Side-chain variation in a minibinder against a DUF6673 domain-containing protein

The target was a DUF6673 domain-containing protein, possibly represented here by a single domain. Its binding site was largely helical and combined aliphatic and aromatic side chains with polar and charged ones.

Target sequence: MIINGVELEDLDIYDVEVAEKYEKVIENINKNQKFEGLKDSVVIRKLCEEIFNVFNELFGEGTDRKVFGDRVNLKICLEAFASLTDQINSQKEELENIVSKYSPNRAQRRAKK

The binder was a 66-residue miniprotein that met this site through its second helix.

Starting sequence: SEEEKAEAEIARLEKLTAETKAKLEKAQETLENNPDDLSISAIAIINIIRYELIIGAYEFRIELLQ

In silico complex, binder last:
């Protein structure tokens, strides 16, 4: 997949260990963060660091340096996070089409169109 | 029975889905009401994306159990 112009290895979300890791990382974003009373610059840094951690957890240590360099830029981080999740959703959509073909509920789901 | 276990798991996932949809609506409302606050809007955007992903995972698991 390509994130912020950088090629990363695709996540194999059909592998149970990869899927469980992805879900855990997504659930944990900002889970223990407290943002009340903080300056905007501090919040920007904290949110970017959360997104850096997402990439490092999913693709390996140092991935944040590959994708973001030395920049702590909220817009770049948000766009990268959205792009990551969009590309993963595209993979899920392909599987759902395959499952739909062979699922016992195939006709029911098509009729709901 | 295996059928009762699947129905119980679907019910659990449906409850989690509803709870997460409520959080998603709150995050969307927060963004709509605070578009010019950099910190508040950025936090809300991340939460919207996160909650949409979590809901999608729950709905997929429900589909597989049916």

Each trial made one swap in the parent sequence, meaning the best design up to that point. All structures and outcomes reported here were computed, and remain plausible predictions that no experiment has checked.

(1) Where Ser39Asn was made, the binder's predicted affinity slipped. Near the start of helix 2, serine had hydrogen-bonded to target Asp40 and rested against Val43. No reliable bound arrangement emerged with asparagine, so contacts could not explain the loss, and the parent sequence stood.

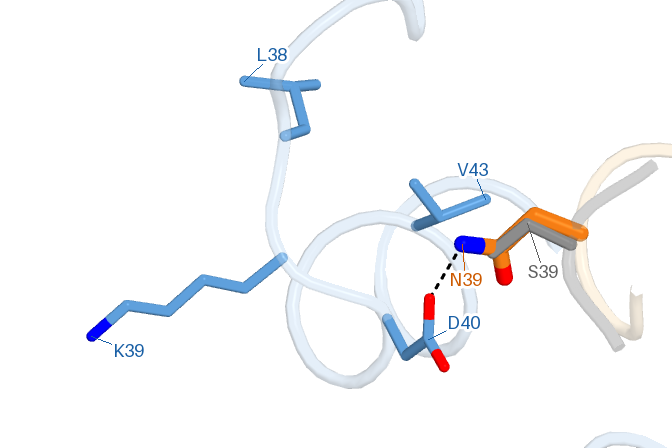
Ser39Asn near target Asp40 and Val43, with the old side chain gray, the new one orange and target residues blue. In every panel, a dashed line is a polar contact in that particular model; the description keeps to bonds found in a majority of the models.

(2) In modelled binding, the Ser39Val variant was essentially unchanged. Valine gave up the hydrogen bond but lay against target Asp40 and Val43, while binder Asp37 no longer sat near the like charge of target Asp40. The hydrogen bond therefore seemed replaceable, although serine was retained.

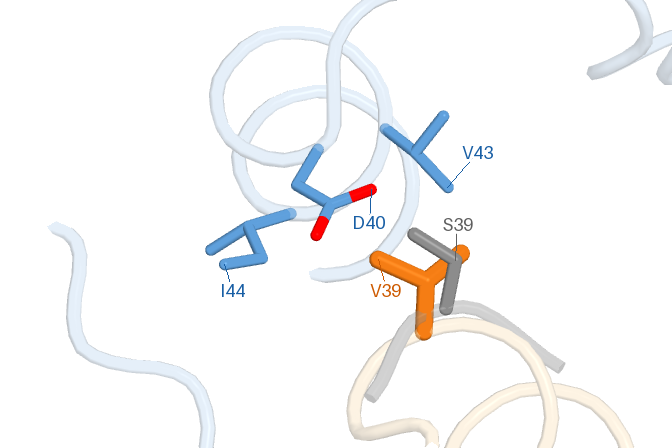
Ser39Val beside target Asp40, Val43 and Ile44.

(3) The Ala42Trp variant's predicted grip on the target was tighter than before. Both residues touched target Leu74 from helix 2, but with the bulky indole the binder shifted. Binder Ile45 now reached target Leu78, and binder Ile46 reached target Ile51 and Phe81, while binder Asp37 and Leu38 drew away from target Asp40. The gain probably came from this reseating against hydrophobic surface, and Trp42 entered the parent sequence.

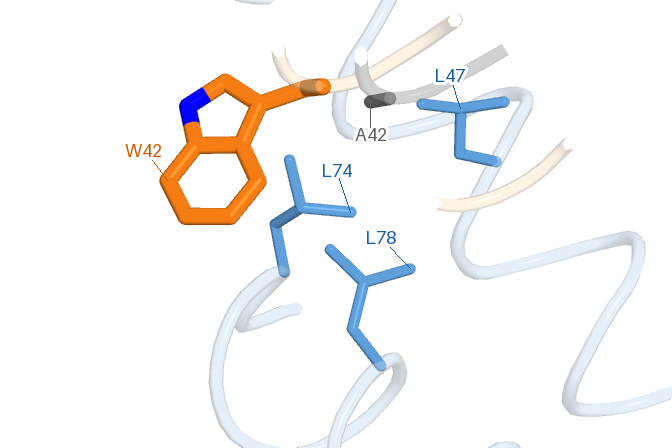
Ala42Trp with target Leu47, Leu74 and Leu78.

(4) With Glu63Ile, late in helix 2, computed affinity was roughly preserved. Isoleucine removed a like-charge pairing with target Glu96, met Lys92 and Leu95, and kept the backbone hydrogen bond to Arg106. This apparently favorable exchange brought no clear benefit and was not adopted.

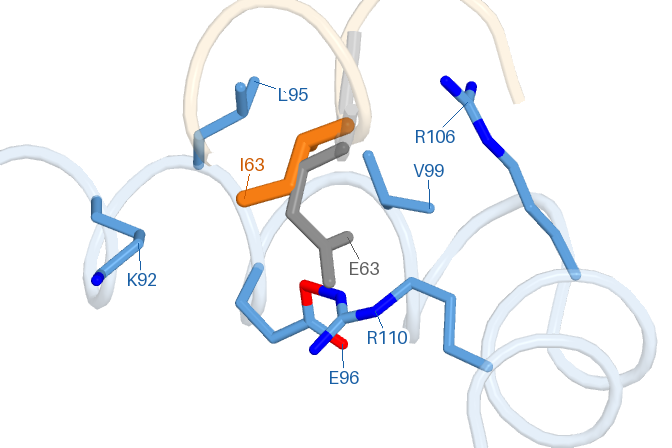
Glu63Ile among target Lys92, Leu95, Glu96 and Arg106.

(5) Predicted binding of the Ala6Val variant was effectively unchanged. Neither residue made lasting contact with the target from this helix 1 position, which presumably left the added hydrophobic bulk without a partner. Alanine stayed.

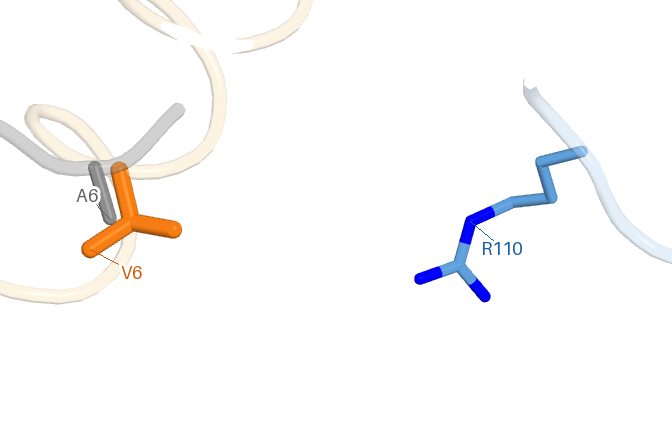
Ala6Val shown with target Arg110.

(6) The Glu3Phe variant's modelled grip was neither appreciably tighter nor looser. This helix 1 position also had no persistent target contact, whether acidic or aromatic, and the swap was set aside.

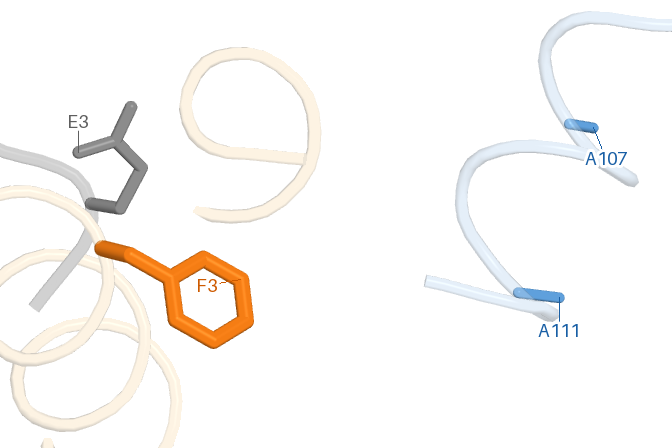
Glu3Phe shown with target Ala107 and Ala111.

(7) Where Arg50Lys was made, expected affinity climbed. In the middle of helix 2, lysine preserved arginine's salt bridge to target Glu50 and its contact with Phe81, but leaned on Ile29 instead of Glu50. Binder Ser39 also regained contact with target Val43. The slimmer side chain may have fitted the hydrophobic surroundings better while still supplying a positive charge. Lys50 was carried forward.

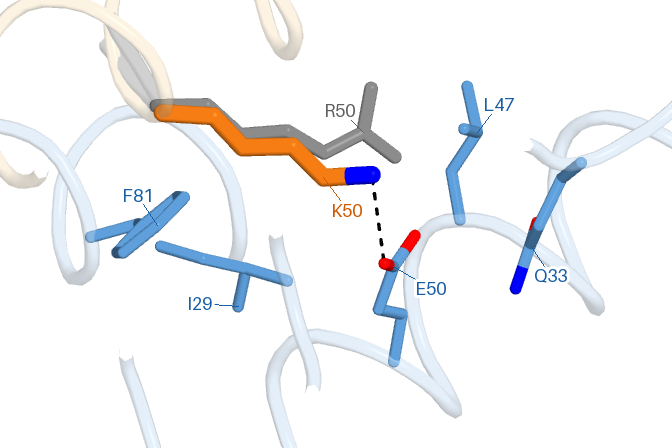
Arg50Lys with target Ile29, Glu50 and Phe81.

(8) In predicted binding, the Ile54Val variant was severely impaired. One helical turn beyond binder Lys50, valine still touched target Ile26, Ile29 and Asn30, although binder Gln66 lost a distant backbone hydrogen bond to target Arg106. A side chain shorter by one carbon may have filled the space less snugly, but the contacts hardly explained so large a loss. Isoleucine was kept.

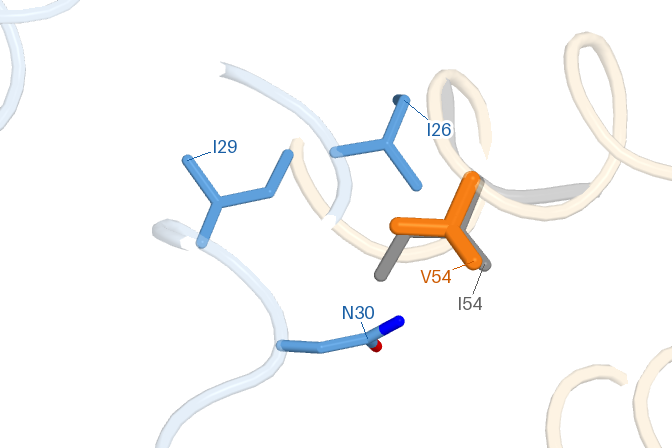
Ile54Val against target Ile26, Ile29 and Asn30.

(9) The Leu53Ser variant's computed grip was looser than that of the parent sequence. From the center of the binding face, leucine had spanned target Tyr22, Ile26, Ile29, Phe81, Thr85 and Ile88, whereas serine only hydrogen-bonded to Tyr22. Binder Ile45 and Ile46 lost hydrophobic contacts too. New hydrogen bonds from binder Asn47 and Lys50 apparently could not repay the lost burial, and leucine remained.

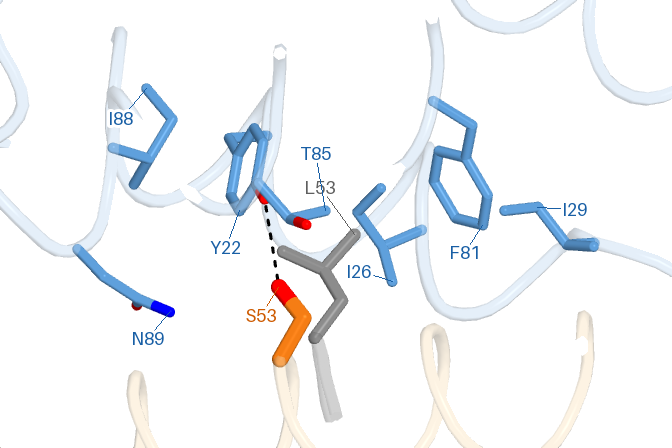
Leu53Ser among target Tyr22, Ile26, Ile29, Phe81, Thr85 and Ile88.

(10) With Gly56Ser, predicted affinity fell sharply. This helix 2 glycine had only grazed target Tyr22, Asn89 and Lys92. Serine formed hydrogen bonds to Asn89 and Lys92, but binder Ile49 parted from target Thr85, and binder Glu52 lost its backbone hydrogen bond to target Asn89. Even a small side chain may have hindered the close approach of the helices, and the swap was dropped.

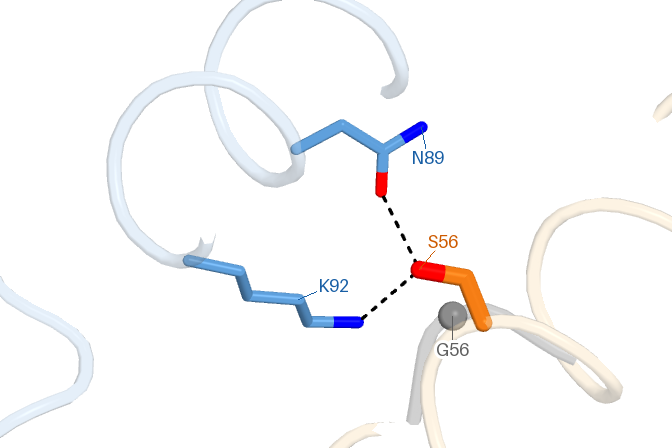
Gly56Ser beside target Asn89 and Lys92.

(11) Modelled binding of the Ser39Thr variant was about the same. Threonine, which also carries a hydroxyl, reproduced serine's hydrogen bond to target Asp40 and its contact with Val43. The extra methyl group seemed to add little, and serine again stayed.

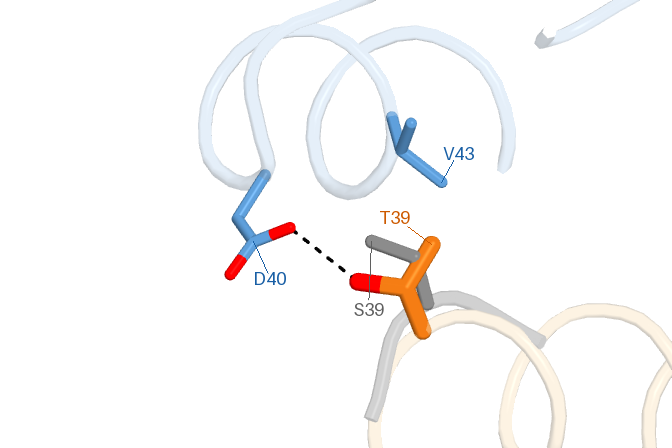
Ser39Thr beside target Asp40 and Val43.

(12) The Ile49Leu variant's predicted grip was much looser than before. Midway along helix 2, isoleucine had covered target Phe81, Ala82 and Thr85, but leucine failed to reach Thr85. Farther off, binder Glu63 stopped resting on target Arg110, and binder Gln66 lost its backbone hydrogen bond to target Arg106. Because these side chains are isomers, shape was the likely cause. Ile49 was retained.

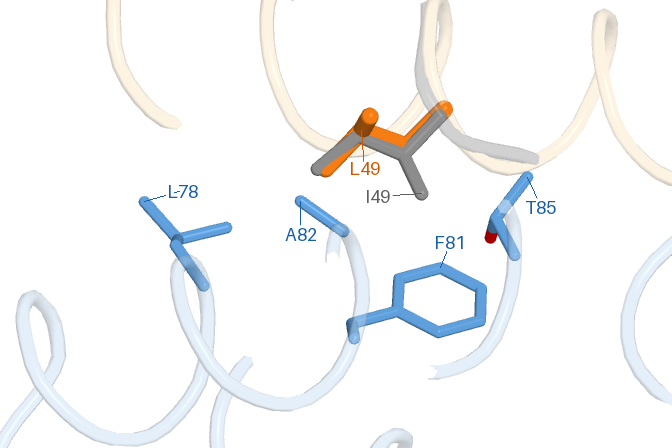
Ile49Leu with target Leu78, Phe81, Ala82 and Thr85.

(13) Where Ile45Lys was made, computed affinity declined. Isoleucine, a turn earlier than binder Ile49, had lain against target Leu78, whereas lysine found no stable partner. A flexible, charged side chain was presumably a poor match for that nonpolar surface, and the parent sequence stood.

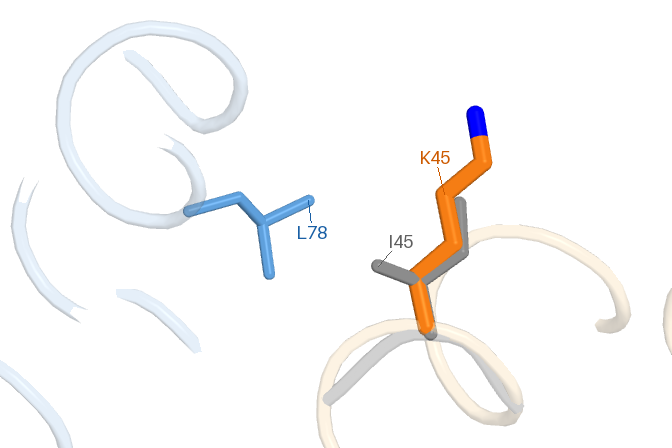
Ile45Lys near target Leu78.

(14) In expected binding, the Ile49Met variant was impaired. Methionine held target Phe81 and Ala82 and added Leu78, yet it missed Thr85, as leucine had. Binder Ile46 also separated from target Phe81. Both swaps at this position suggested a preference for isoleucine's branching close to the backbone, and isoleucine remained.

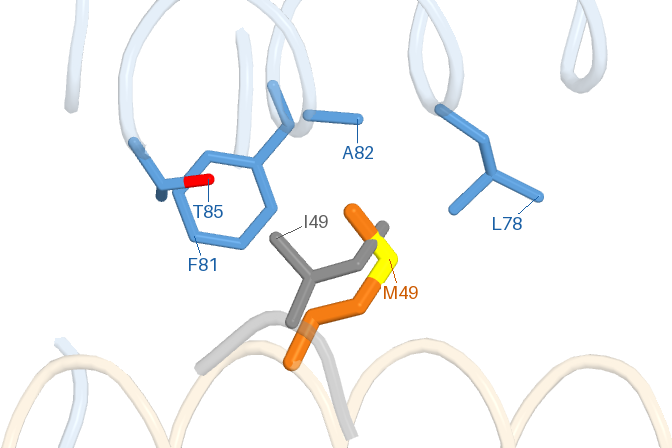
Ile49Met with target Leu78, Phe81, Ala82 and Thr85.

(15) The Ile46Phe variant's modelled grip was tighter than before. One turn beyond binder Trp42, phenylalanine kept isoleucine's contacts with target Leu47, Ile51, Leu78 and Phe81 and extended to Glu50. Binder Phe60 also gained contact with target Tyr22. The ring probably filled the hydrophobic hollow more completely, enough to outweigh the loss of binder Lys50's salt bridge and of binder Leu53's contact with target Ile29. Phe46 joined the parent sequence.

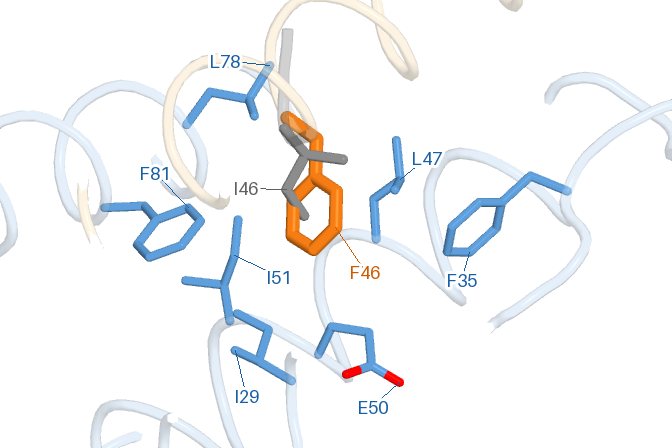
Ile46Phe among target Leu47, Glu50, Ile51, Leu78 and Phe81.

(16) With Phe46Arg, predicted affinity dropped steeply. Arginine left target Ile51, Leu78 and Phe81 for Gln33 and Phe35, forming a salt bridge to Glu50 and hydrogen bonds to the backbone of Ile29 and Lys31. The binder shifted, and its Ser39 and Ile43 lost contacts. The new polar interactions seemingly could not make up for vacating the hollow, so phenylalanine was kept.

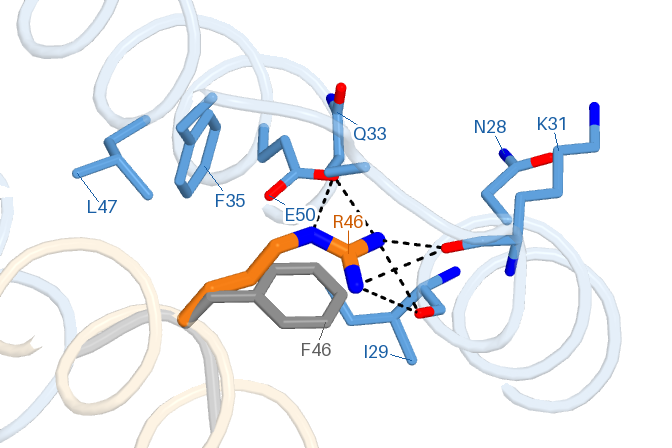
Phe46Arg, with the old binder laid onto the new pose, near target Ile29, Lys31, Gln33, Phe35, Leu47 and Glu50.

The best design overall combined Ala42Trp, Ile46Phe and Arg50Lys. It was predicted to bind far better than the starting sequence, and its interface was modelled with confidence.

Final sequence: SEEEKAEAEIARLEKLTAETKAKLEKAQETLENNPDDLSISWIAIFNIIKYELIIGAYEFRIELLQ

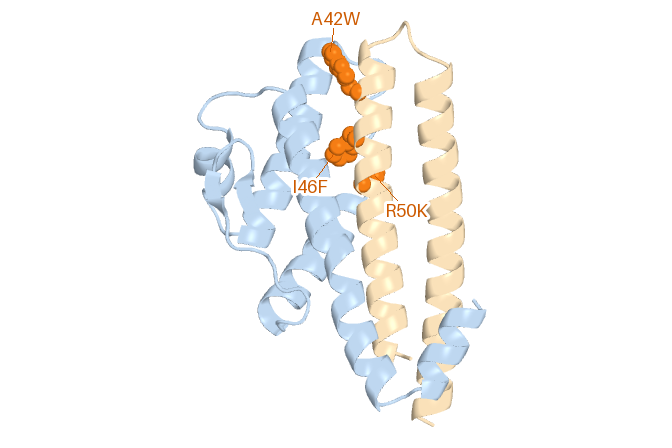
The whole final complex, with the target pale blue, the binder pale orange and the side chains introduced by Ala42Trp, Ile46Phe and Arg50Lys as orange spheres.

For this target, the predictions favored a helix with a closely fitted hydrophobic face. Aromatic residues suited binder positions 42 and 46, with tryptophan against target Asp40, Ile44 and Leu74, and phenylalanine among Leu47, Ile51, Leu78 and Phe81. Binder Ile45, Ile49, Leu53 and Ile54 continued that face, and shape appeared to matter greatly at positions 49 and 54, where even conservative swaps were costly. Lysine was preferred to arginine at position 50, and glycine to serine at position 56.

The predictions allowed more freedom at binder positions 3, 6 and 63, and position 39 accepted serine, threonine or valine, though not asparagine. They argued against placing positive charge at positions 45 or 46, shortening the side chains at 53 or 54, or trading hydrophobic fit for extra hydrogen bonds.